# Fitting a helical minibinder to a DRTGG domain

Methionine, leucine, valine and isoleucine side chains offer a binder something greasy to hold, but on this bacterial DRTGG domain-containing protein they sit among arginines, amides and hydroxyl groups. Covering the nonpolar parts displaces water favorably, while covering a polar group without giving it a partner carries a cost. A binder has to negotiate both with one surface.

The target sequence: MRLSEVKRILKAQVATGEDRLDMEIMAGAGGDLMSDILRGPKEGVLLLSGLNNIQSVRTAVIAGASALILVRDKIPDDDMKDQARENGLPLLTTPFTMFTACGRLFSAGLRGVEKKRPE

The starting design, a 63-residue minibinder: SLKKKLRKEAKKILNEIMDIILNFAYEVVQQPKTPENERKYQLLKSLAIAAQDAYDEAMRILQ

In silico complex, binder last:
């Protein structure tokens, strides 16, 4: 799934990284717990977060995420946008809540980061 | 209550430790991708995971 399709599904706005909307997204992970994010696979992973702060951007960069989506219409400040831009991390915002955003992406075929699909 | 105060202080300590680890990890990922820098990065990730695991165990005991 391309990031441009993620943008459409989530009715998202691009805070930074509009030139990277063609990148491929392989999986999604939603959550705010840094250690859980660091444990998961990162390559091609879209992160969804409710934390509108600089540490959410830094965590996404440290994790090697392909993109970061802020839920609930959170508006990143200039420092967040600058650090995302410097690291080549697309940063988007969506009006949806975490559950709805994850649900819309999952319904569209985006899978989670589980190594083995739970039944 | 004492249990509530201990939980609050433990969370404060975790947040401070995580901020330190995250700031160092952020600096390491800005550096060239060498075997030494990869080793530093993996160590910092392991420390972050261990700190969270220790906090989770402490909260389980304090229930």

All the structures and effects described here are computational predictions, evaluated where the two proteins meet, and none is a measurement. Every mutation is in the binder, and each variant is built on and compared with the incumbent, the best design up to that point. The starting design is the first incumbent, although it cannot be placed on the target with any confidence.

## K45->I

With K45->I, in the binder's second helix, predicted affinity is higher. The lysine version has no reliable binding geometry, whereas the isoleucine version settles onto the target with I45 against target L38.

A flexible, charged side chain has given way to a compact hydrocarbon. The likely benefit is that isoleucine can cover a leucine without pulling a charge out of water. This variant becomes the incumbent.

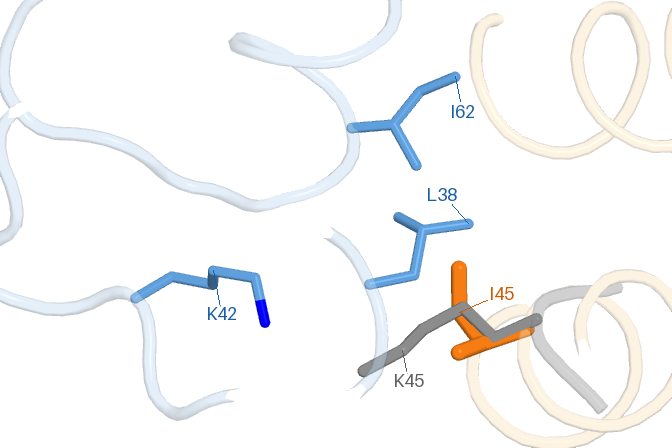
K45->I beside target L38, K42 and I62, with the old side chain in gray, the new one in orange and target residues in blue. Here and below, any dashes link polar atoms that lie close in one sampled model; the text counts only contacts that most of the models share.

## I45->M

The I45->M variant is predicted to bind worse. I45 rests against target L38, but with methionine in its place the binder's position becomes uncertain again.

Both residues are hydrophobic, so greasiness alone seems insufficient. Isoleucine branches at its beta carbon and holds its bulk near the backbone, while methionine is longer and more mobile, which may make it a poorer anchor. I45 stays.

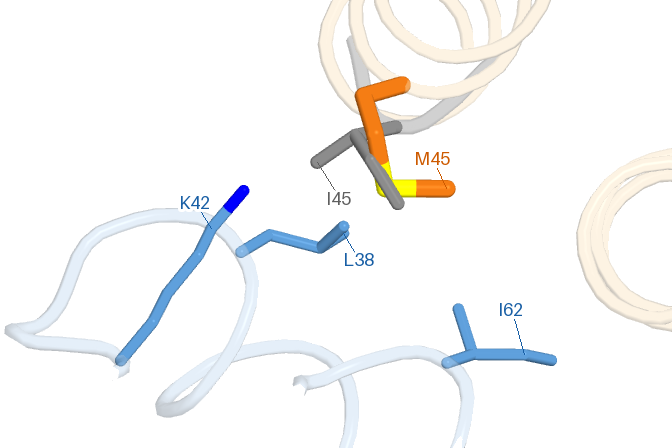
I45->M with target L38, K42 and I62.

## D19->M

In the first helix, D19->M leaves predicted affinity essentially unchanged. The aspartate forms a hydrogen bond with target Q55, and the methionine lies against that same glutamine instead.

Glutamine has a polar tip on a short hydrocarbon stem, so it can accommodate either kind of neighbor. Here the two interactions appear to be worth about the same, and the incumbent keeps D19.

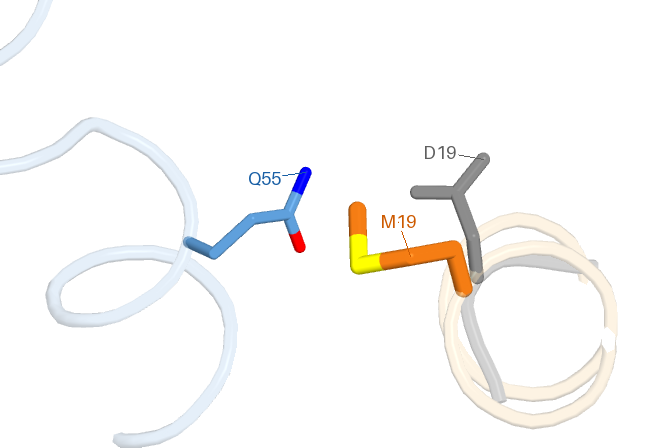
D19->M next to target Q55.

## I45->V and D53->A

Together, I45->V and D53->A make little difference to the modelled interaction. Valine, a carbon shorter than isoleucine, only grazes target L38. Farther along the second helix, alanine gives up the salt bridge between D53 and target R39 and finds no lasting partner.

Both changes remove contact, so the contacts do not explain the tie. Perhaps valine's beta branch preserves what matters at 45, and the salt bridge is worth little, though the two effects could also offset each other. Neither mutation is kept.

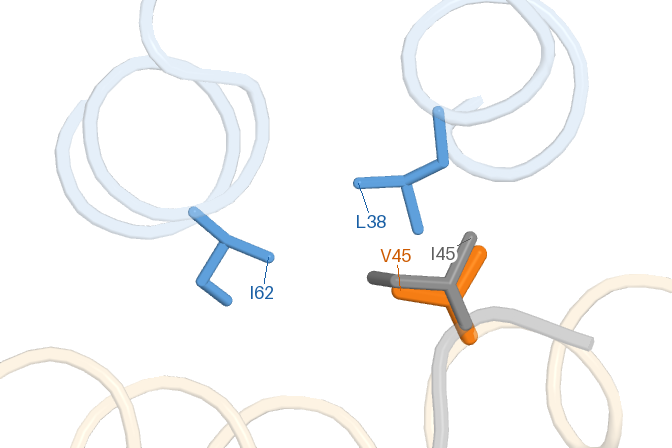
I45->V with target L38 and I62.

## I49->V and D53->S

The modelled interaction gets weaker with I49->V and D53->S. In the incumbent, both positions engage target R39: I49 lies against it and D53 pairs with its charge. With the two shortened, the binder no longer has a dependable placement.

Arginine offers a hydrocarbon stem as well as a charged head, and loosening the hold on both may be too much. The earlier tie with alanine at 53 casts some suspicion on I49->V, but this pair cannot assign the blame. The incumbent stands.

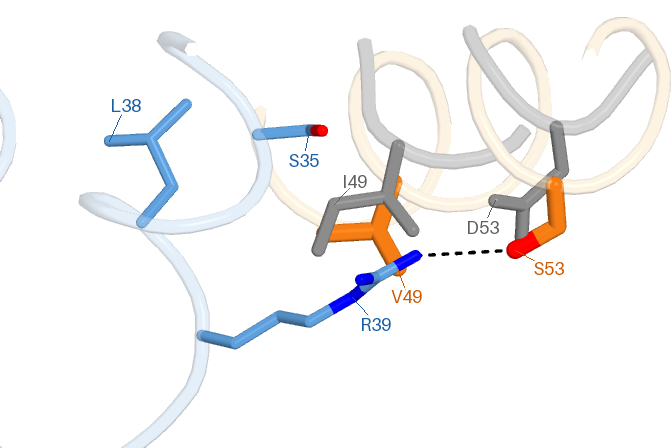
I49->V and D53->S near target S35, L38 and R39.

## Y41->K

Predicted affinity is much higher after Y41->K, in the second helix. The tyrosine leans on target I62 and makes a hydrogen bond to its backbone, while the lysine hardly reaches that residue.

The new contacts appear elsewhere. Binder I45 now meets target I62, binder I49 meets target S35, and binder Y26, on the first helix, meets target Q83. A plausible reading is that the tyrosine props the binder in a less favorable position, and that a flexible side chain content to face water lets both helices settle. K41 joins I45 in the new incumbent.

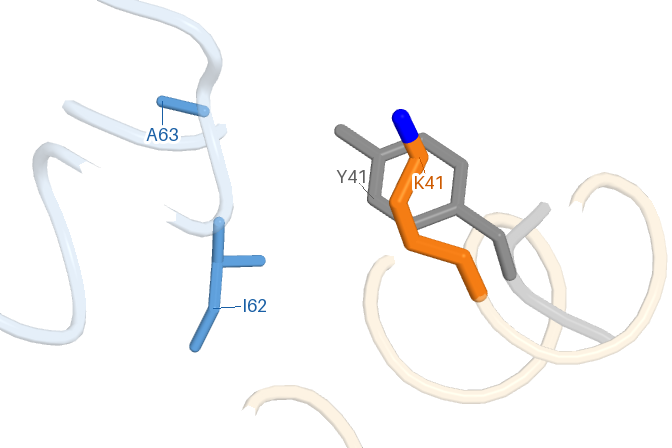
Y41->K with target I62 and A63.

## D53->Y

The D53->Y variant is predicted to bind about as well as the incumbent. The salt bridge to target R39 disappears, and the tyrosine makes no persistent contact to replace it.

Because this mutation comes alone, it is good evidence that the salt bridge adds little in this design. That is common for exposed ion pairs, since water already serves both charges well. The tyrosine is not carried forward.

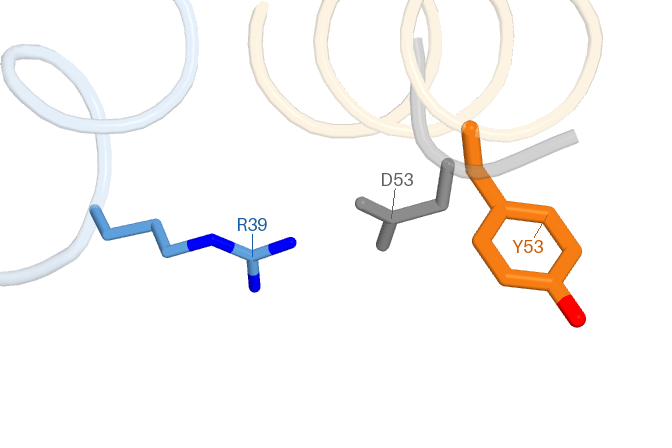
D53->Y beside target R39.

## L22->I and D53->G

Combining L22->I with D53->G makes the modelled interaction stronger. On the first helix, I22 touches the same target residues as the leucine it replaces: M34, Q55 and I62. Glycine at 53 gives up the salt bridge to target R39, and binder I49 loses its contact with target S35.

These contacts do not account for the gain. Isoleucine may fit its neighbors more snugly, or removing the side chain at 53 may let the second helix adjust, but neither mutation is tested alone. Both pass into the new incumbent.

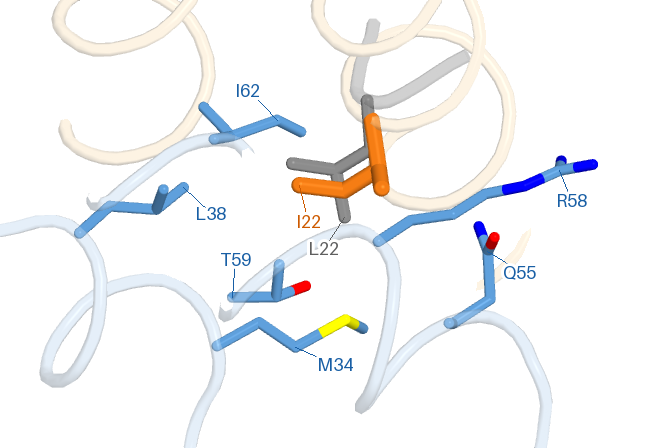
L22->I among target M34, L38, Q55, R58, T59 and I62.

## E16->K

Reversing a charge with E16->K has no appreciable effect on predicted affinity. Neither glutamate nor lysine at this first-helix position stays in touch with the target. Both are comfortable in a helix and in water, which is probably all the position requires. E16 remains.

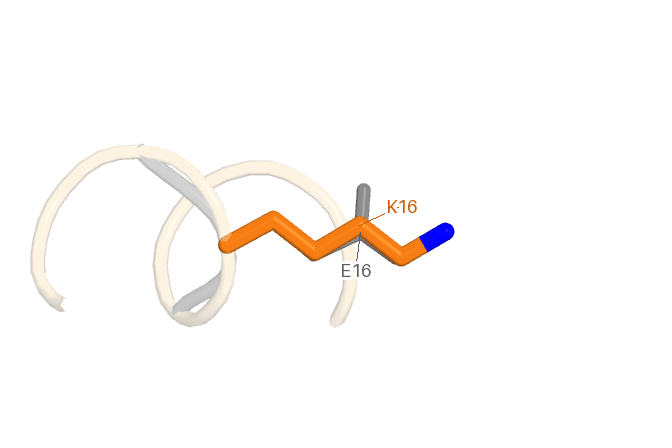
E16->K, with no target residue close enough to be drawn.

## F24->A

With F24->A, the modelled interaction holds about level. Neither the phenylalanine nor the alanine has a regular partner on the target, so removing a whole aromatic ring from the first helix costs no interface contact. The ring could still matter to the binder's own stability, which this comparison does not settle. The incumbent retains F24.

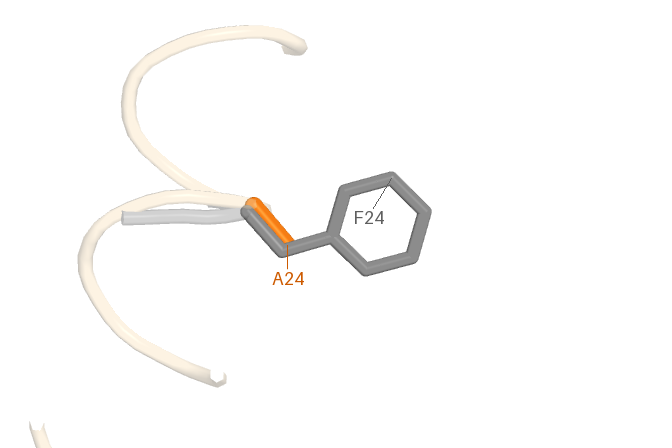
F24->A, shown without target residues because none lies close enough.

## A48->L

The A48->L variant is predicted to bind much worse. Alanine, in the second helix, just brushes target S35 and L38, whereas leucine presses against L38.

A leucine meeting a leucine sounds attractive, but light contact does not necessarily mean spare room. The methyl group may already fill the available space, so that anything much larger wedges the helix away from its best position. A48 is kept.

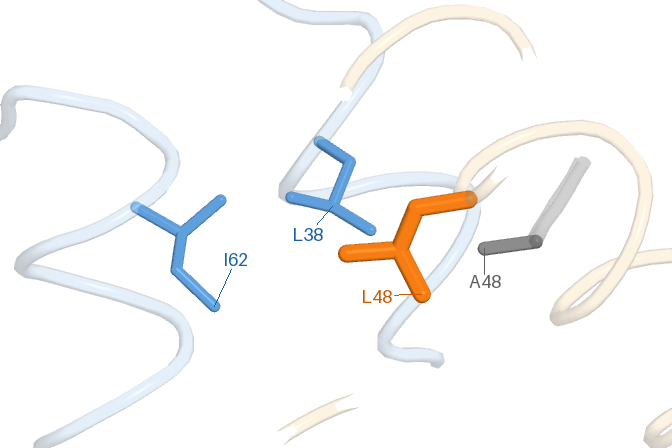
A48->L with target L38 and I62.

## K41->L

Predicted affinity is lower with K41->L. Leucine, like lysine, makes only glancing contact with target I62, so the contacts offer no clear reason.

Lysine has now done better than both tyrosine and leucine. That fits a position at the rim of the interface, where a flexible chain with a charged tip can turn toward water and a bulky nonpolar group earns little. The incumbent keeps its lysine.

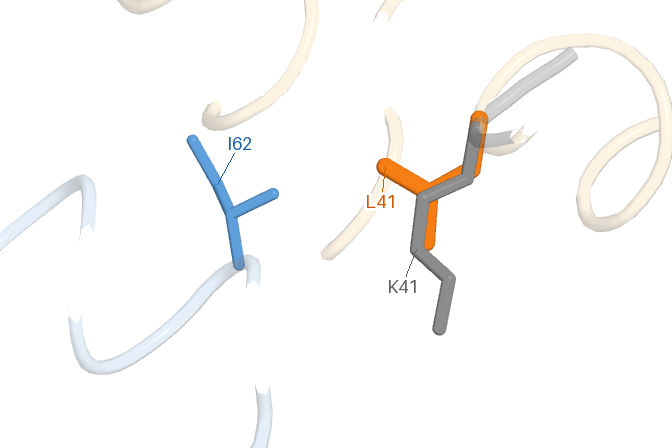
K41->L next to target I62.

## A25->V

After A25->V, the modelled interaction is far weaker. Both alanine and valine sit against target I62 from the first helix, but the surrounding contacts shift. Binder Y26 loses its packing with target N87, binder D19 moves against target Q55, and binder K41 now leans on I62 and hydrogen bonds to its backbone.

The added methyl groups seem to crowd a close fit and tilt the binder, and valine's weaker preference for helices may add to the cost. The new contacts do not compensate, so A25 stays.

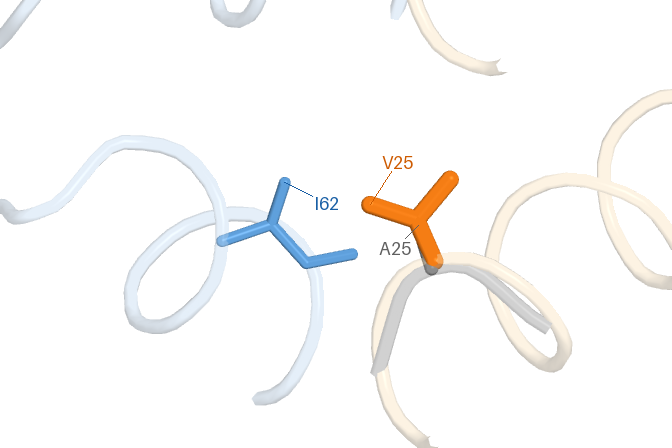
A25->V against target I62.

## A25->N

A25->N also lowers predicted affinity sharply. The binder adopts a different pose, in which the asparagine only skims target V61 and I62, in place of alanine's firm contact with I62.

Asparagine is larger than alanine and brings an amide to a hydrocarbon surface with little to satisfy it. Since a nonpolar and a polar replacement both do poorly, limited space is the simplest shared explanation. The incumbent is unchanged.

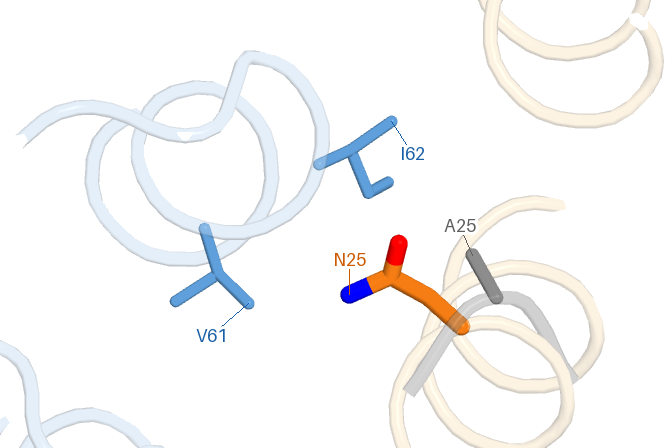
A25->N with target V61 and I62, the old binder laid onto the new pose.

## I49->Y

With I49->Y, the design is predicted to bind far worse. Tyrosine lies against target R39, as isoleucine does, and binder K41 again picks up packing with target I62 and a hydrogen bond to its backbone.

Aromatic rings often pair well with arginine, but this one may be too large, rocking the second helix so that its other end moves toward the target. Given the earlier loss in the pair containing I49->V, isoleucine may be about the size this spot wants. It is retained.

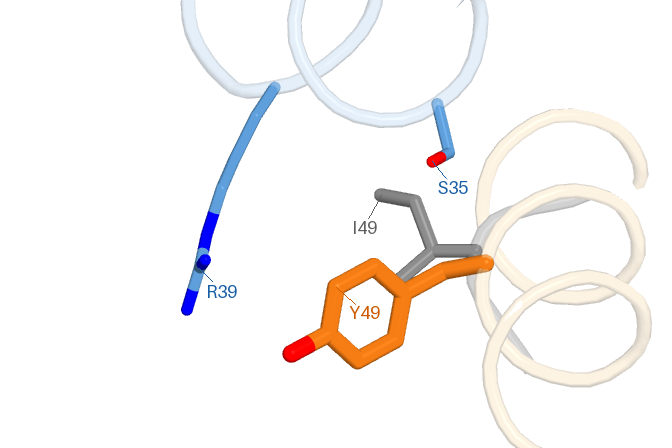
I49->Y near target S35 and R39.

## I45->M

Made on the present incumbent, I45->M once more gives lower predicted affinity. This time the binder keeps its place, and methionine touches target L38 and I62 just as isoleucine does.

The identical partners leave the loss unexplained. Still, the same outcome in two backgrounds supports the idea that a compact, beta-branched side chain suits this position better than a long, flexible one. I45 stays.

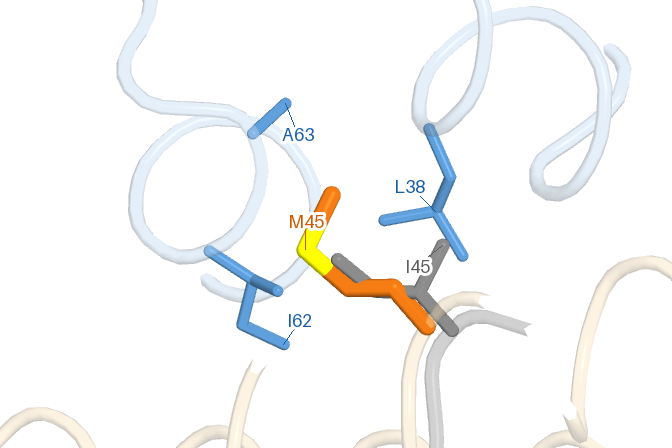
I45->M with target L38, I62 and A63.

## I22->A

The modelled interaction becomes much weaker with I22->A. Isoleucine spans target M34, Q55 and I62, while alanine reaches only M34. Binder D19 also loses its hydrogen bond to target Q55, and binder K41 gains one to the backbone of I62.

Trimming the side chain probably leaves a gap in the middle of the interface that leucine or isoleucine can fill. The incumbent keeps I22.

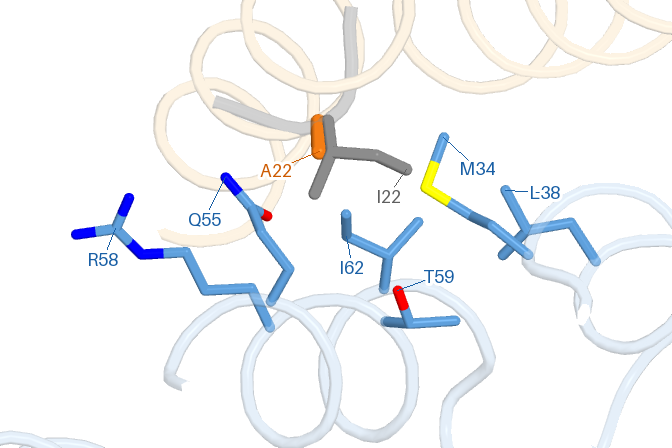
I22->A among target M34, L38, Q55, R58, T59 and I62.

## What this target asks of a binder

The best design carries L22->I, Y41->K, K45->I and D53->G. It is predicted to bind far better than the starting design, and its modelled interface is a confident one.

Its sequence: SLKKKLRKEAKKILNEIMDIIINFAYEVVQQPKTPENERKKQLLISLAIAAQGAYDEAMRILQ

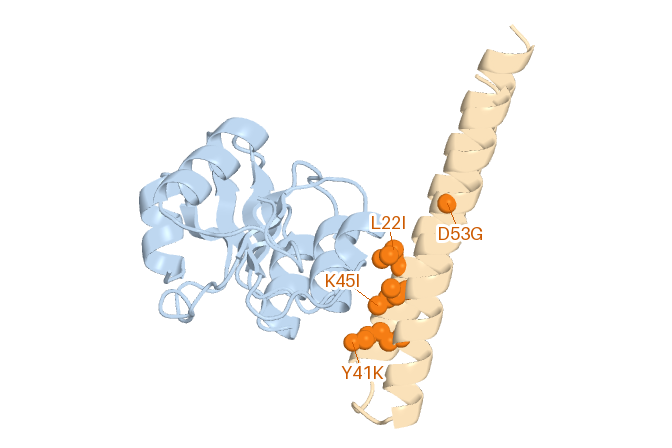
The whole final complex, with the target in pale blue, the binder in pale orange and the side chains that differ from the start as orange spheres.

The predictions favor a closely fitted hydrophobic center around target M34, L38 and I62. Binder I22, A25, V29 and I45 converge on I62, with I22 also covering M34 and I45 covering L38. Position 22 needs a substantial aliphatic side chain, and 45 does best with a beta-branched one rather than lysine or methionine. Alanine is favored at 25 and 48, and isoleucine at 49, against target R39.

Around that center, polar groups find polar partners. Binder D19 hydrogen bonds to target Q55, though methionine serves about as well, and binder N23 bonds to target Q55 and R58. Binder Y26 lies across target R58, V61 and I62 and bonds to Q83 and N87. Binder Q30 also bonds to N87, and binder Q52 rests against target L33 and S35. Positions 23, 26, 29, 30 and 52 are never varied, so their importance is inferred from contacts alone.

At the edges, the predictions prefer lysine to tyrosine or leucine at 41, do not require a salt bridge from 53, and are indifferent to the changes tried at 16 and 24. They argue against added bulk at 25, 48 and 49, against hollowing out 22, and against chasing a hydrogen bond from 41 to the backbone of target I62, which turns up only in designs predicted to bind worse than the best.